# Editing a nanobody against Spore-associated protein A

On Spore-associated protein A from Streptosporangiaceae, this nanobody covers a patch of strands and their adjoining loops. The strands mix tyrosines and small aliphatic side chains with charged ones, and one loop carries an isoleucine beside two aspartates.

Target sequence: MKNILKRAGLLAGAMAMSAGMVGAMTSPASAATPASICGAGYSVIDSNAVGAYATVYLLYKSGGDNCVVTLLKKPDGKKHQLGAYLRYQGGPMVKDVNNYTTYAGPVRVHAPSKCIEWSGLSGIDDGTYVSPWEHCG

Starting nanobody: QVQLVESGGGLVQAGGSLRLSCAASGFTSRISLVAWFRRAPGKEREFVAAIILFEGDIFYTDSVKGRFTISRDHAKNTVSLQMNSLRPEDTAVYYCATQERGSNAYYWGQGTRVTVSA

Folding the sequences together gives this model.
Amino acid sequence: MKNILKRAGLLAGAMAMSAGMVGAMTSPASAATPASICGAGYSVIDSNAVGAYATVYLLYKSGGDNCVVTLLKKPDGKKHQLGAYLRYQGGPMVKDVNNYTTYAGPVRVHAPSKCIEWSGLSGIDDGTYVSPWEHCG
Amino acid sequence: QVQLVESGGGLVQAGGSLRLSCAASGFTSRISLVAWFRRAPGKEREFVAAIILFEGDIFYTDSVKGRFTISRDHAKNTVSLQMNSLRPEDTAVYYCATQERGSNAYYWGQGTRVTVSA
């Protein structure tokens, strides 16, 4: 899988500098990975194509924590509709659907010993992927 | 295998209404998405509307927003497209399409013809 540019969600933290300094506080962007987006302890355990232009990733953290992100394969600096969806069987949907430049998510559920459904969207006219109920451990 | 039956097409005057239906049989519990596409004469098939069945999100192409409504009848296992304020440019063959869980492929119906006369 190719790396995706960072979600343009950096806070004005790049601008937390003292008066008289350039407010741009971002380091040169490194490619965001699914693991870096989901956070410490998460590893990719599954993925699937979402239409032609995106990949949805399922990540797991020991203890039953699940995370989903949907990444554009080739970000072009423009916003594209992206979605990430996650639920456990019997639970409510957690979702993030909007126009993004790089990725949707993370979305997370705690689901020890429960089956999950994980899904991605890359513009409804490009495609979706909806998993079977799976990863039930 | 999922089998799709569209109905409700026909001839209508501009400003009129039609209701299309898509009935699915077979592995219906595995259907994750139902969409309507249309193909106008001499044009490529284009997206019209969709409903994501696993959580209920609904999407429309811009040219039909406010005029078309997609809806689901759980008891009848059908998805409908209510088309109001029809215009001649809505003339097309309308196709119902579905995706199943665990698949990226669409399954397509045979289409139903909608003709909107001036």
């Amino acid at each position: 899988m190719k790396n995706i540019l960072k979600r343009a969600g950096l806070l004005a933290g790049a601008m937390a500098m003292s008066a008289g300094m350039v407010g741009a506080m971002t380091s040169p962007a490194s490619a965001a990975t699914p693991a870096s987006i989901c956070g410490a302890g998460y590893s990719v355990i599954d993925s699937n194509a979402v239409g032609a232009y995106a990949t949805v990733y399922l990540l797991y953290k020991s203890g039953g924590d699940n995370c989903v992100v949907t990444l554009l394969k080739k970000p072009d600096g423009k916003k594209h509709q992206l979605g990430a969806y996650l639920r456990y069987q019997g639970g409510p949907m957690v979702k993030d659907v909007n126009n993004y430049t790089t990725y949707a998510g993370p979305v997370r559920v705690h689901a020890p010993s429960k089956c999950i459904e994980w899904s991605g969207l890359s513009g409804i006219d490009d495609g979706t992927y909806v998993s079977p109920w799976e990863h039930c451990g | 295998q999922v089998q799709l039956v569209e109905s409700g097409g026909g001839l209508v005057q501009a400003g009129g209404s039609l209701r299309l239906s898509c009935a699915a049989s077979g592995f219906t519990s595995r259907i994750s998405l139902v969409a309507w596409f249309r193909r106008a004469p001499g044009k490529e098939r284009e997206f019209v509307a969709a409903i994501i069945l696993f959580e209920g999100d609904i999407f429309y192409t811009d040219s039909v927003k406010g005029r078309f409504t997609i809806s689901r009848d759980h008891a009848k296992n059908t998805v409908s497209l209510q088309m109001n304020s029809l215009r001649p440019e809505d003339t097309a063959v309308y196709y119902c399409a579905t995706q199943e869980r665990g698949s990226n492929a669409y399954y397509w119906g045979q289409g139903t013809r909608v003709t909107v006369s001036a």

All structures and outcomes here are computed, not measured: each complex is predicted and then judged at its interface. Residues are numbered sequentially along each chain, not by an antibody scheme. Each design is made from and compared with the current lead, initially the starting nanobody.

## F54S

F54S, in CDR2, is predicted to be very harmful. The phenylalanine lies against target Y85, M93, E117, S119 and V130, while its backbone hydrogen-bonds to target R87. With serine, the nanobody cannot be placed reliably, probably because so small a side chain leaves that broad patch uncovered.

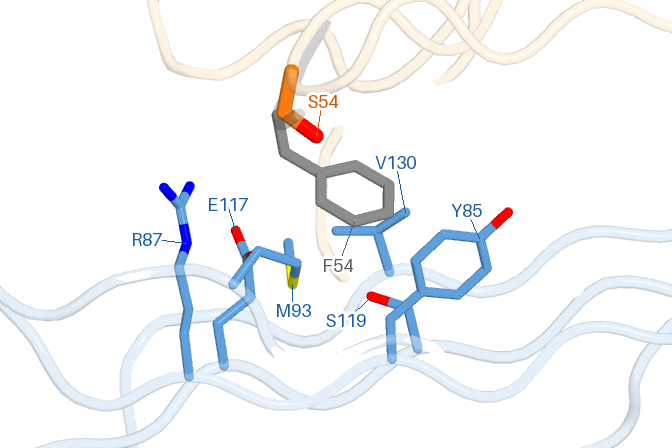
F54S beside target Y85, R87, M93, E117, S119 and V130, with the old side chain gray, the new one orange and target residues blue. Throughout, dashed lines are the polar contacts of just the one model drawn; only those that persist from model to model count as bonds in the text.

## F59L+N104F

Combining F59L in CDR2 with N104F in CDR3 is predicted to be strongly harmful. In the current lead, F59 rests on target Q81, L121 and I124, and N104 hydrogen-bonds to target N48. The edited complex is too uncertain to interpret, and either edit could be responsible.

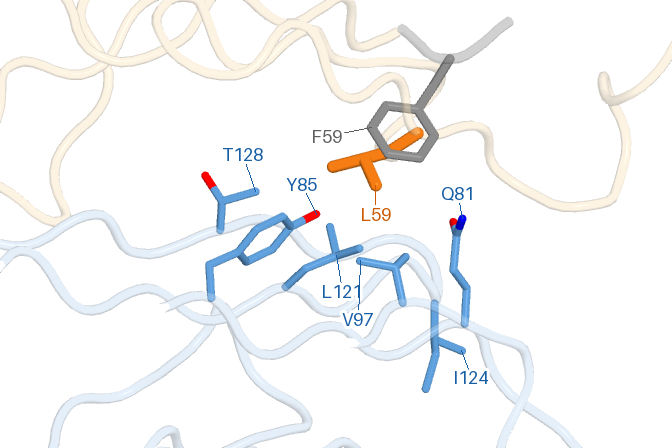
F59L with target Q81, Y85, V97, L121, I124 and T128.

## L33V

The CDR1 edit L33V is predicted to be helpful, and this design becomes the current lead. Leucine touches target I124, whereas the shorter valine meets target T128. Binder F47 moves from target I124 and D125 to D126, which also gains a hydrogen bond from binder Y106. The benefit may come from this wider resettling.

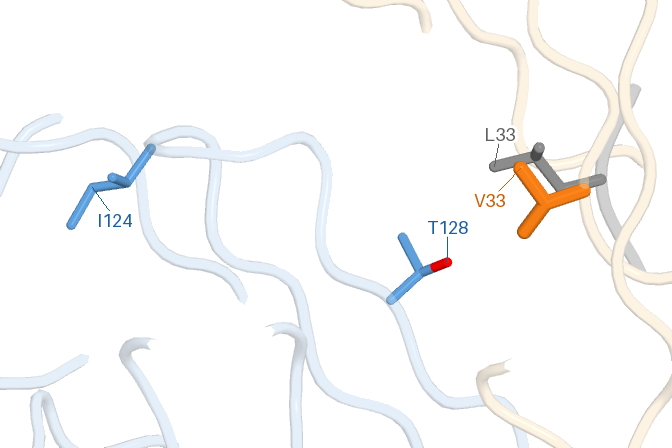
L33V with target I124 and T128.

## S32V

S32V, also in CDR1, is predicted to be harmless, but brings no gain and is not kept. Serine and valine both contact target V130, suggesting room for either small side chain.

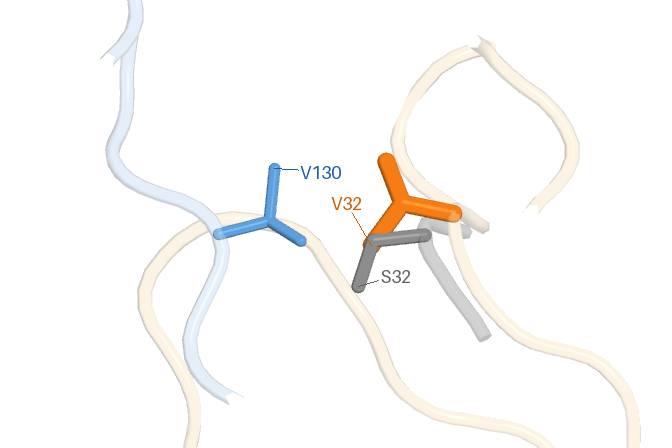
S32V beside target V130.

## Y106G

In CDR3, Y106G is predicted to be harmful. The tyrosine hydrogen-bonds to the side chain and backbone of target D126. Glycine holds no lasting contact and the nanobody shifts, so a side chain long enough to reach this loop may help position it.

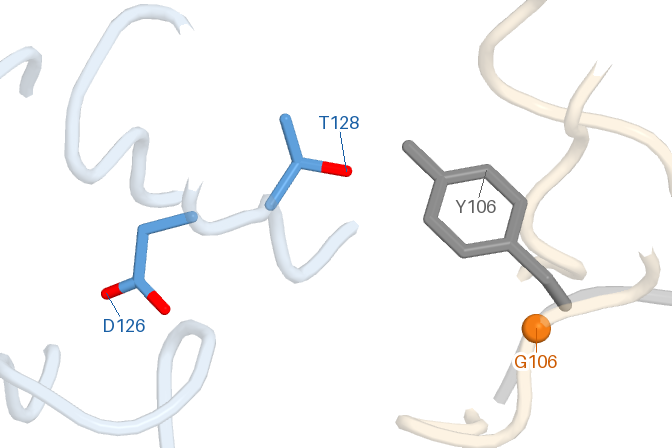
Y106G with target D126 and T128.

## D57F+F59R

The CDR2 pair D57F+F59R is predicted to be harmless, leaving the current lead in place. Position 57 trades a hydrogen bond to target Y85 and a salt bridge with target K95 for nonpolar contact with target V97 and L121. R59 still touches target L121, now hydrogen-bonds to target Q81 and the G123 backbone, and reaches target D126. Gains and losses plausibly cancel.

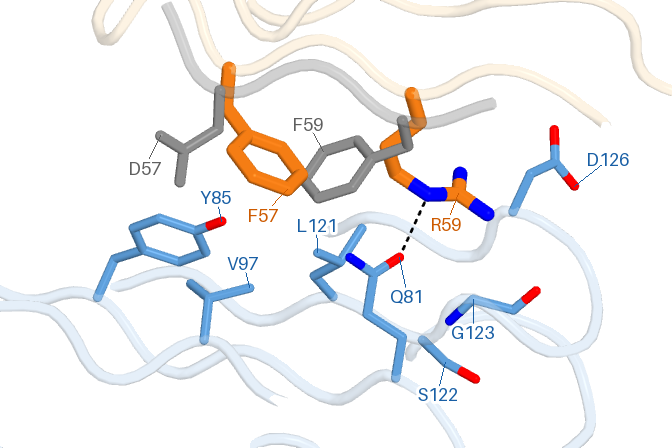
D57F+F59R with target Q81, Y85, V97, L121, S122, G123 and D126.

## S103I

S103I in CDR3 is predicted to be harmful. Both residues only graze target Y129, so local contacts do not explain the result. The cost may be indirect, as binder V33 leaves target T128 and binder Y106 loses a hydrogen bond to target D126.

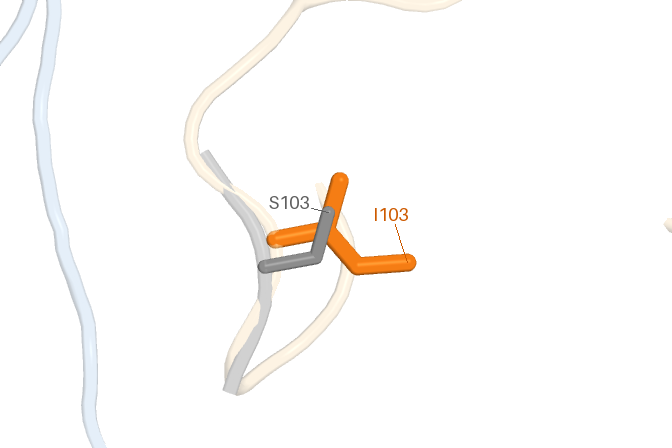
S103I, with no target residue near enough to draw.

## I52L

I52L in CDR2 is predicted to be helpful and is carried forward. Isoleucine sits against target Y85, while leucine merely brushes target Y85, I124 and T128. The gain may therefore lie with its neighbors: amid several exchanged contacts, binder F54 recovers its backbone hydrogen bond to target R87, and binder F47 and F59 return to target I124.

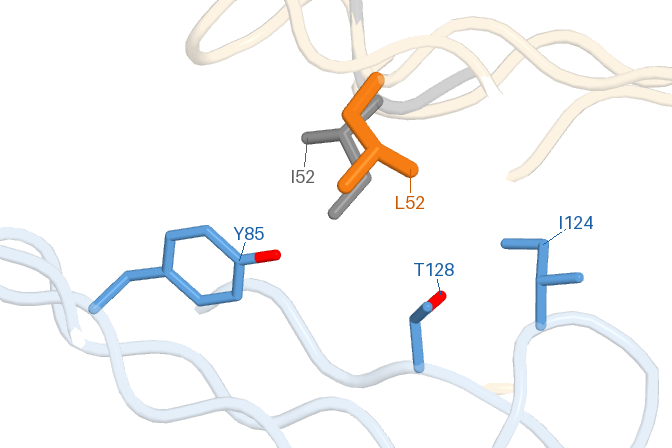
I52L with target Y85, I124 and T128.

## G102R

The CDR3 edit G102R is predicted to be severely harmful. Glycine forms a backbone-to-backbone hydrogen bond with target V130. Arginine instead leans on target Y129, the nanobody shifts, and binder F54 loses its contact with target Y85 and its bond to target R87. Such close backbone pairing probably leaves no room for a large side chain.

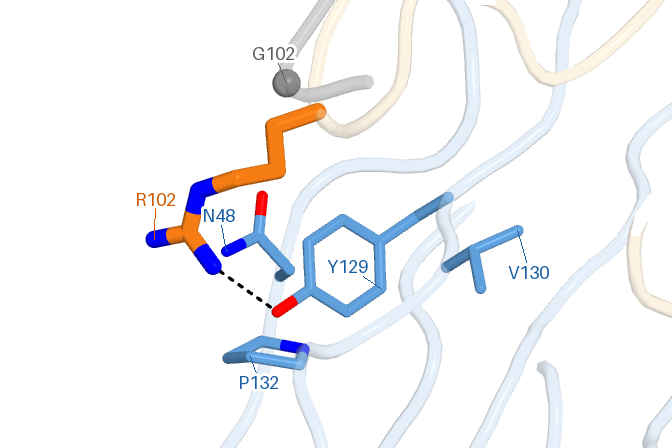
G102R, with the old binder overlaid on the new pose, beside target N48, Y129, V130 and P132.

## Y106R

Y106R is predicted to be harmless, with too little change to replace the current lead. By now this CDR3 tyrosine has no stable target contact. Arginine adds a hydrogen bond to the backbone of target D126, but binder F47 and F59 leave target I124, perhaps offsetting it.

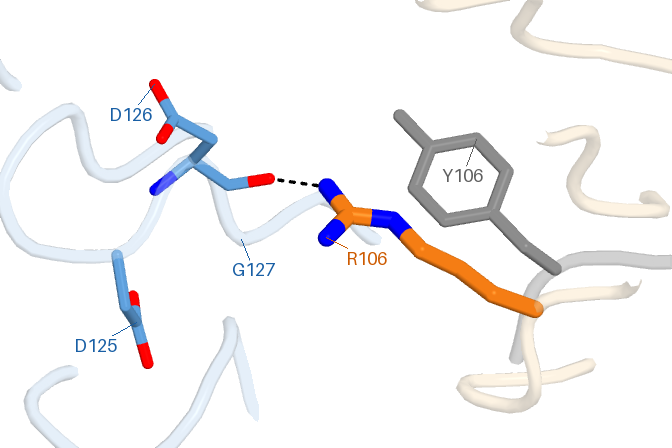
Y106R with target D125, D126 and G127.

## E100L

E100L in CDR3 is predicted to be harmless but no better, and is set aside. Glutamate makes no persistent contact and leucine only skims target V130, so this side chain seems to matter little at the interface.

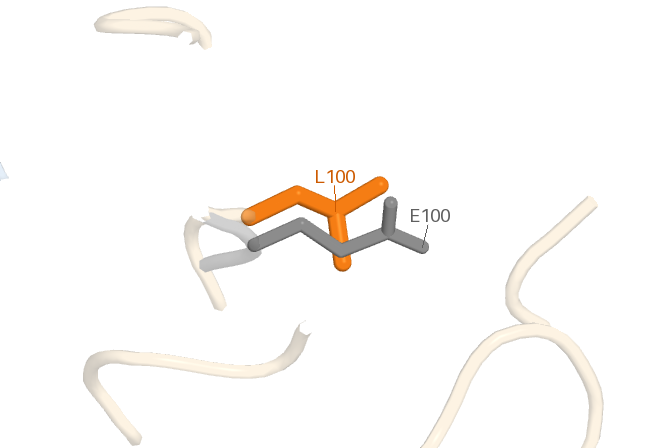
E100L, with no target residue close enough to show.

## E55A+Y106R

Together, E55A in CDR2 and Y106R in CDR3 are predicted to be helpful, and both enter the current lead. Alanine keeps contact with target Y85 but gives up target M93 and a salt bridge with target K95. R106 lightly touches the target loop from I124 to G127.

Because Y106R alone makes no difference on the same lead, E55A appears to supply the gain, by itself or in concert with the arginine. The contacts do not show why, though a salt bridge does not always repay the cost of stripping water from its charges.

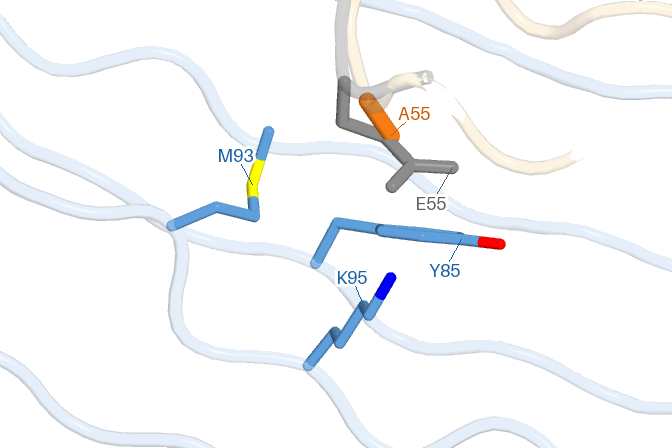
E55A with target Y85, M93 and K95.

## D57Y

D57Y in CDR2 is predicted to be very harmful. Aspartate hydrogen-bonds to target Y85 and pairs with target K95, whereas tyrosine sits loosely near those residues and target V97. Binder F59 also leaves target Q81. The likely problem is losing polar bonds without compensation, since D57F+F59R loses the same bonds but builds new contacts.

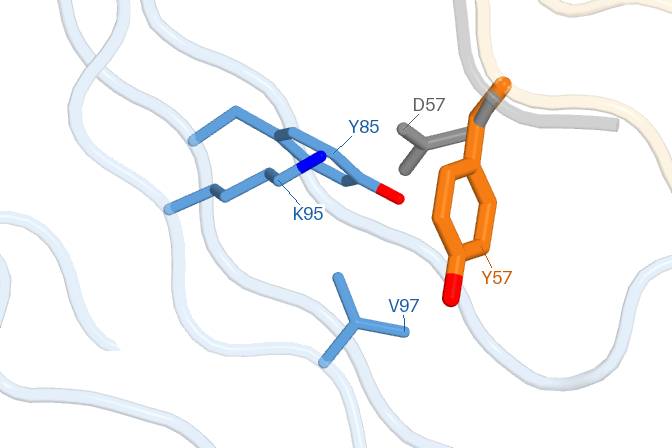
D57Y with target Y85, K95 and V97.

## L52V+R101Q

L52V in CDR2 with R101Q in CDR3 is predicted to be strongly harmful. Position 52 remains in light contact, now with target L121 and I124. Glutamine avoids arginine's like-charge approach to target R87, but reduces the salt bridge with target E117 to a hydrogen bond. Binder F54 also loses its bond to target R87 and its contact with target E117. The missing charge pair is a plausible cause, although neither edit is tested alone.

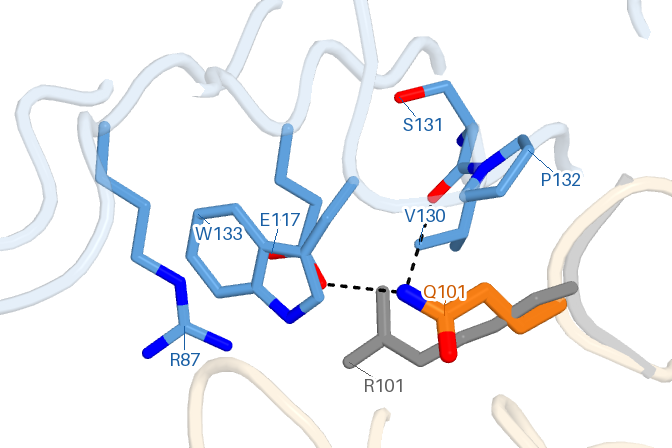
R101Q with target R87, E117, V130, S131, P132 and W133.

## S32V+Q99I

Pairing S32V in CDR1 with Q99I in CDR3 is predicted to be helpful, giving a new current lead. Position 32 stays on target V130. Position 99 swaps a hydrogen bond to the target T128 backbone for packing against that residue, which binder F54 now also reaches. S32V is neutral on an earlier lead, hinting that nonpolar cover of the threonine matters, but Q99I is never isolated.

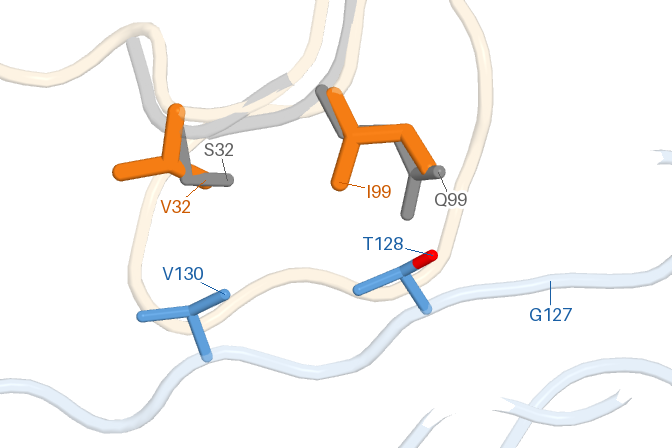
S32V+Q99I with target G127, T128 and V130.

## A55R

In CDR2, A55R is predicted to be highly harmful. Alanine rests on target Y85, while arginine reaches target M93 and brings its positive charge near target K95. Repulsion probably contributes, and the glutamate comparison suggests that small size also suits this spot.

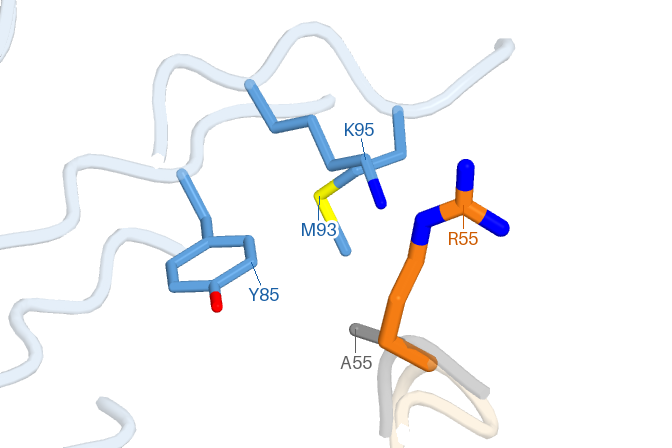
A55R with target Y85, M93 and K95.

## What the target asks of a binder

The best design overall carries S32V+L33V+I52L+E55A+Q99I+Y106R. It ranks far above the start, and its interface is predicted with confidence.

Final nanobody: QVQLVESGGGLVQAGGSLRLSCAASGFTSRIVVVAWFRRAPGKEREFVAAILLFAGDIFYTDSVKGRFTISRDHAKNTVSLQMNSLRPEDTAVYYCATIERGSNARYWGQGTRVTVSA

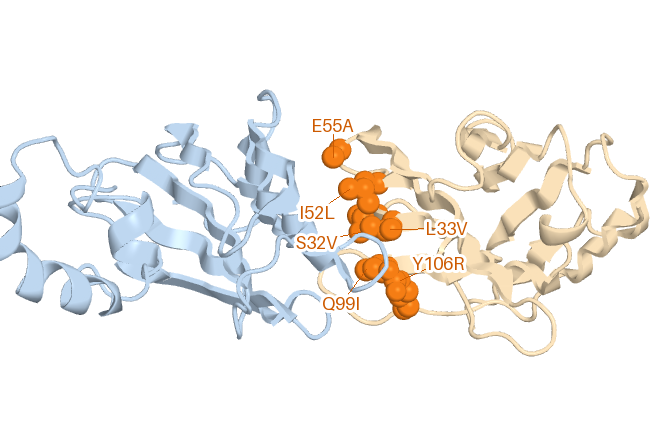
The whole final complex, with the target pale blue, the binder pale orange and side chains that differ from the start as orange spheres.

The predictions favor an aromatic anchor at binder position 54, spanning target Y85 and V130, and a glycine at 102 that pairs with the target V130 backbone. They also favor aspartate at 57 facing target K95 and, on the weaker evidence of a paired edit, arginine at 101 facing target E117.

Around this core, the preferred binder has branched nonpolar residues at 32, 33 and 99 over target V130 and T128, leucine at 52 and a small alanine at 55. Binder F47 and F59 cover target I124, while a long hydrogen-bonding side chain at 106 reaches the same loop.

In the binder, the predictions argue against stripping down 54 or 106, adding bulk at 102 or 103, placing positive charge at 55, and giving up the polar bonds at 57 with nothing to replace them.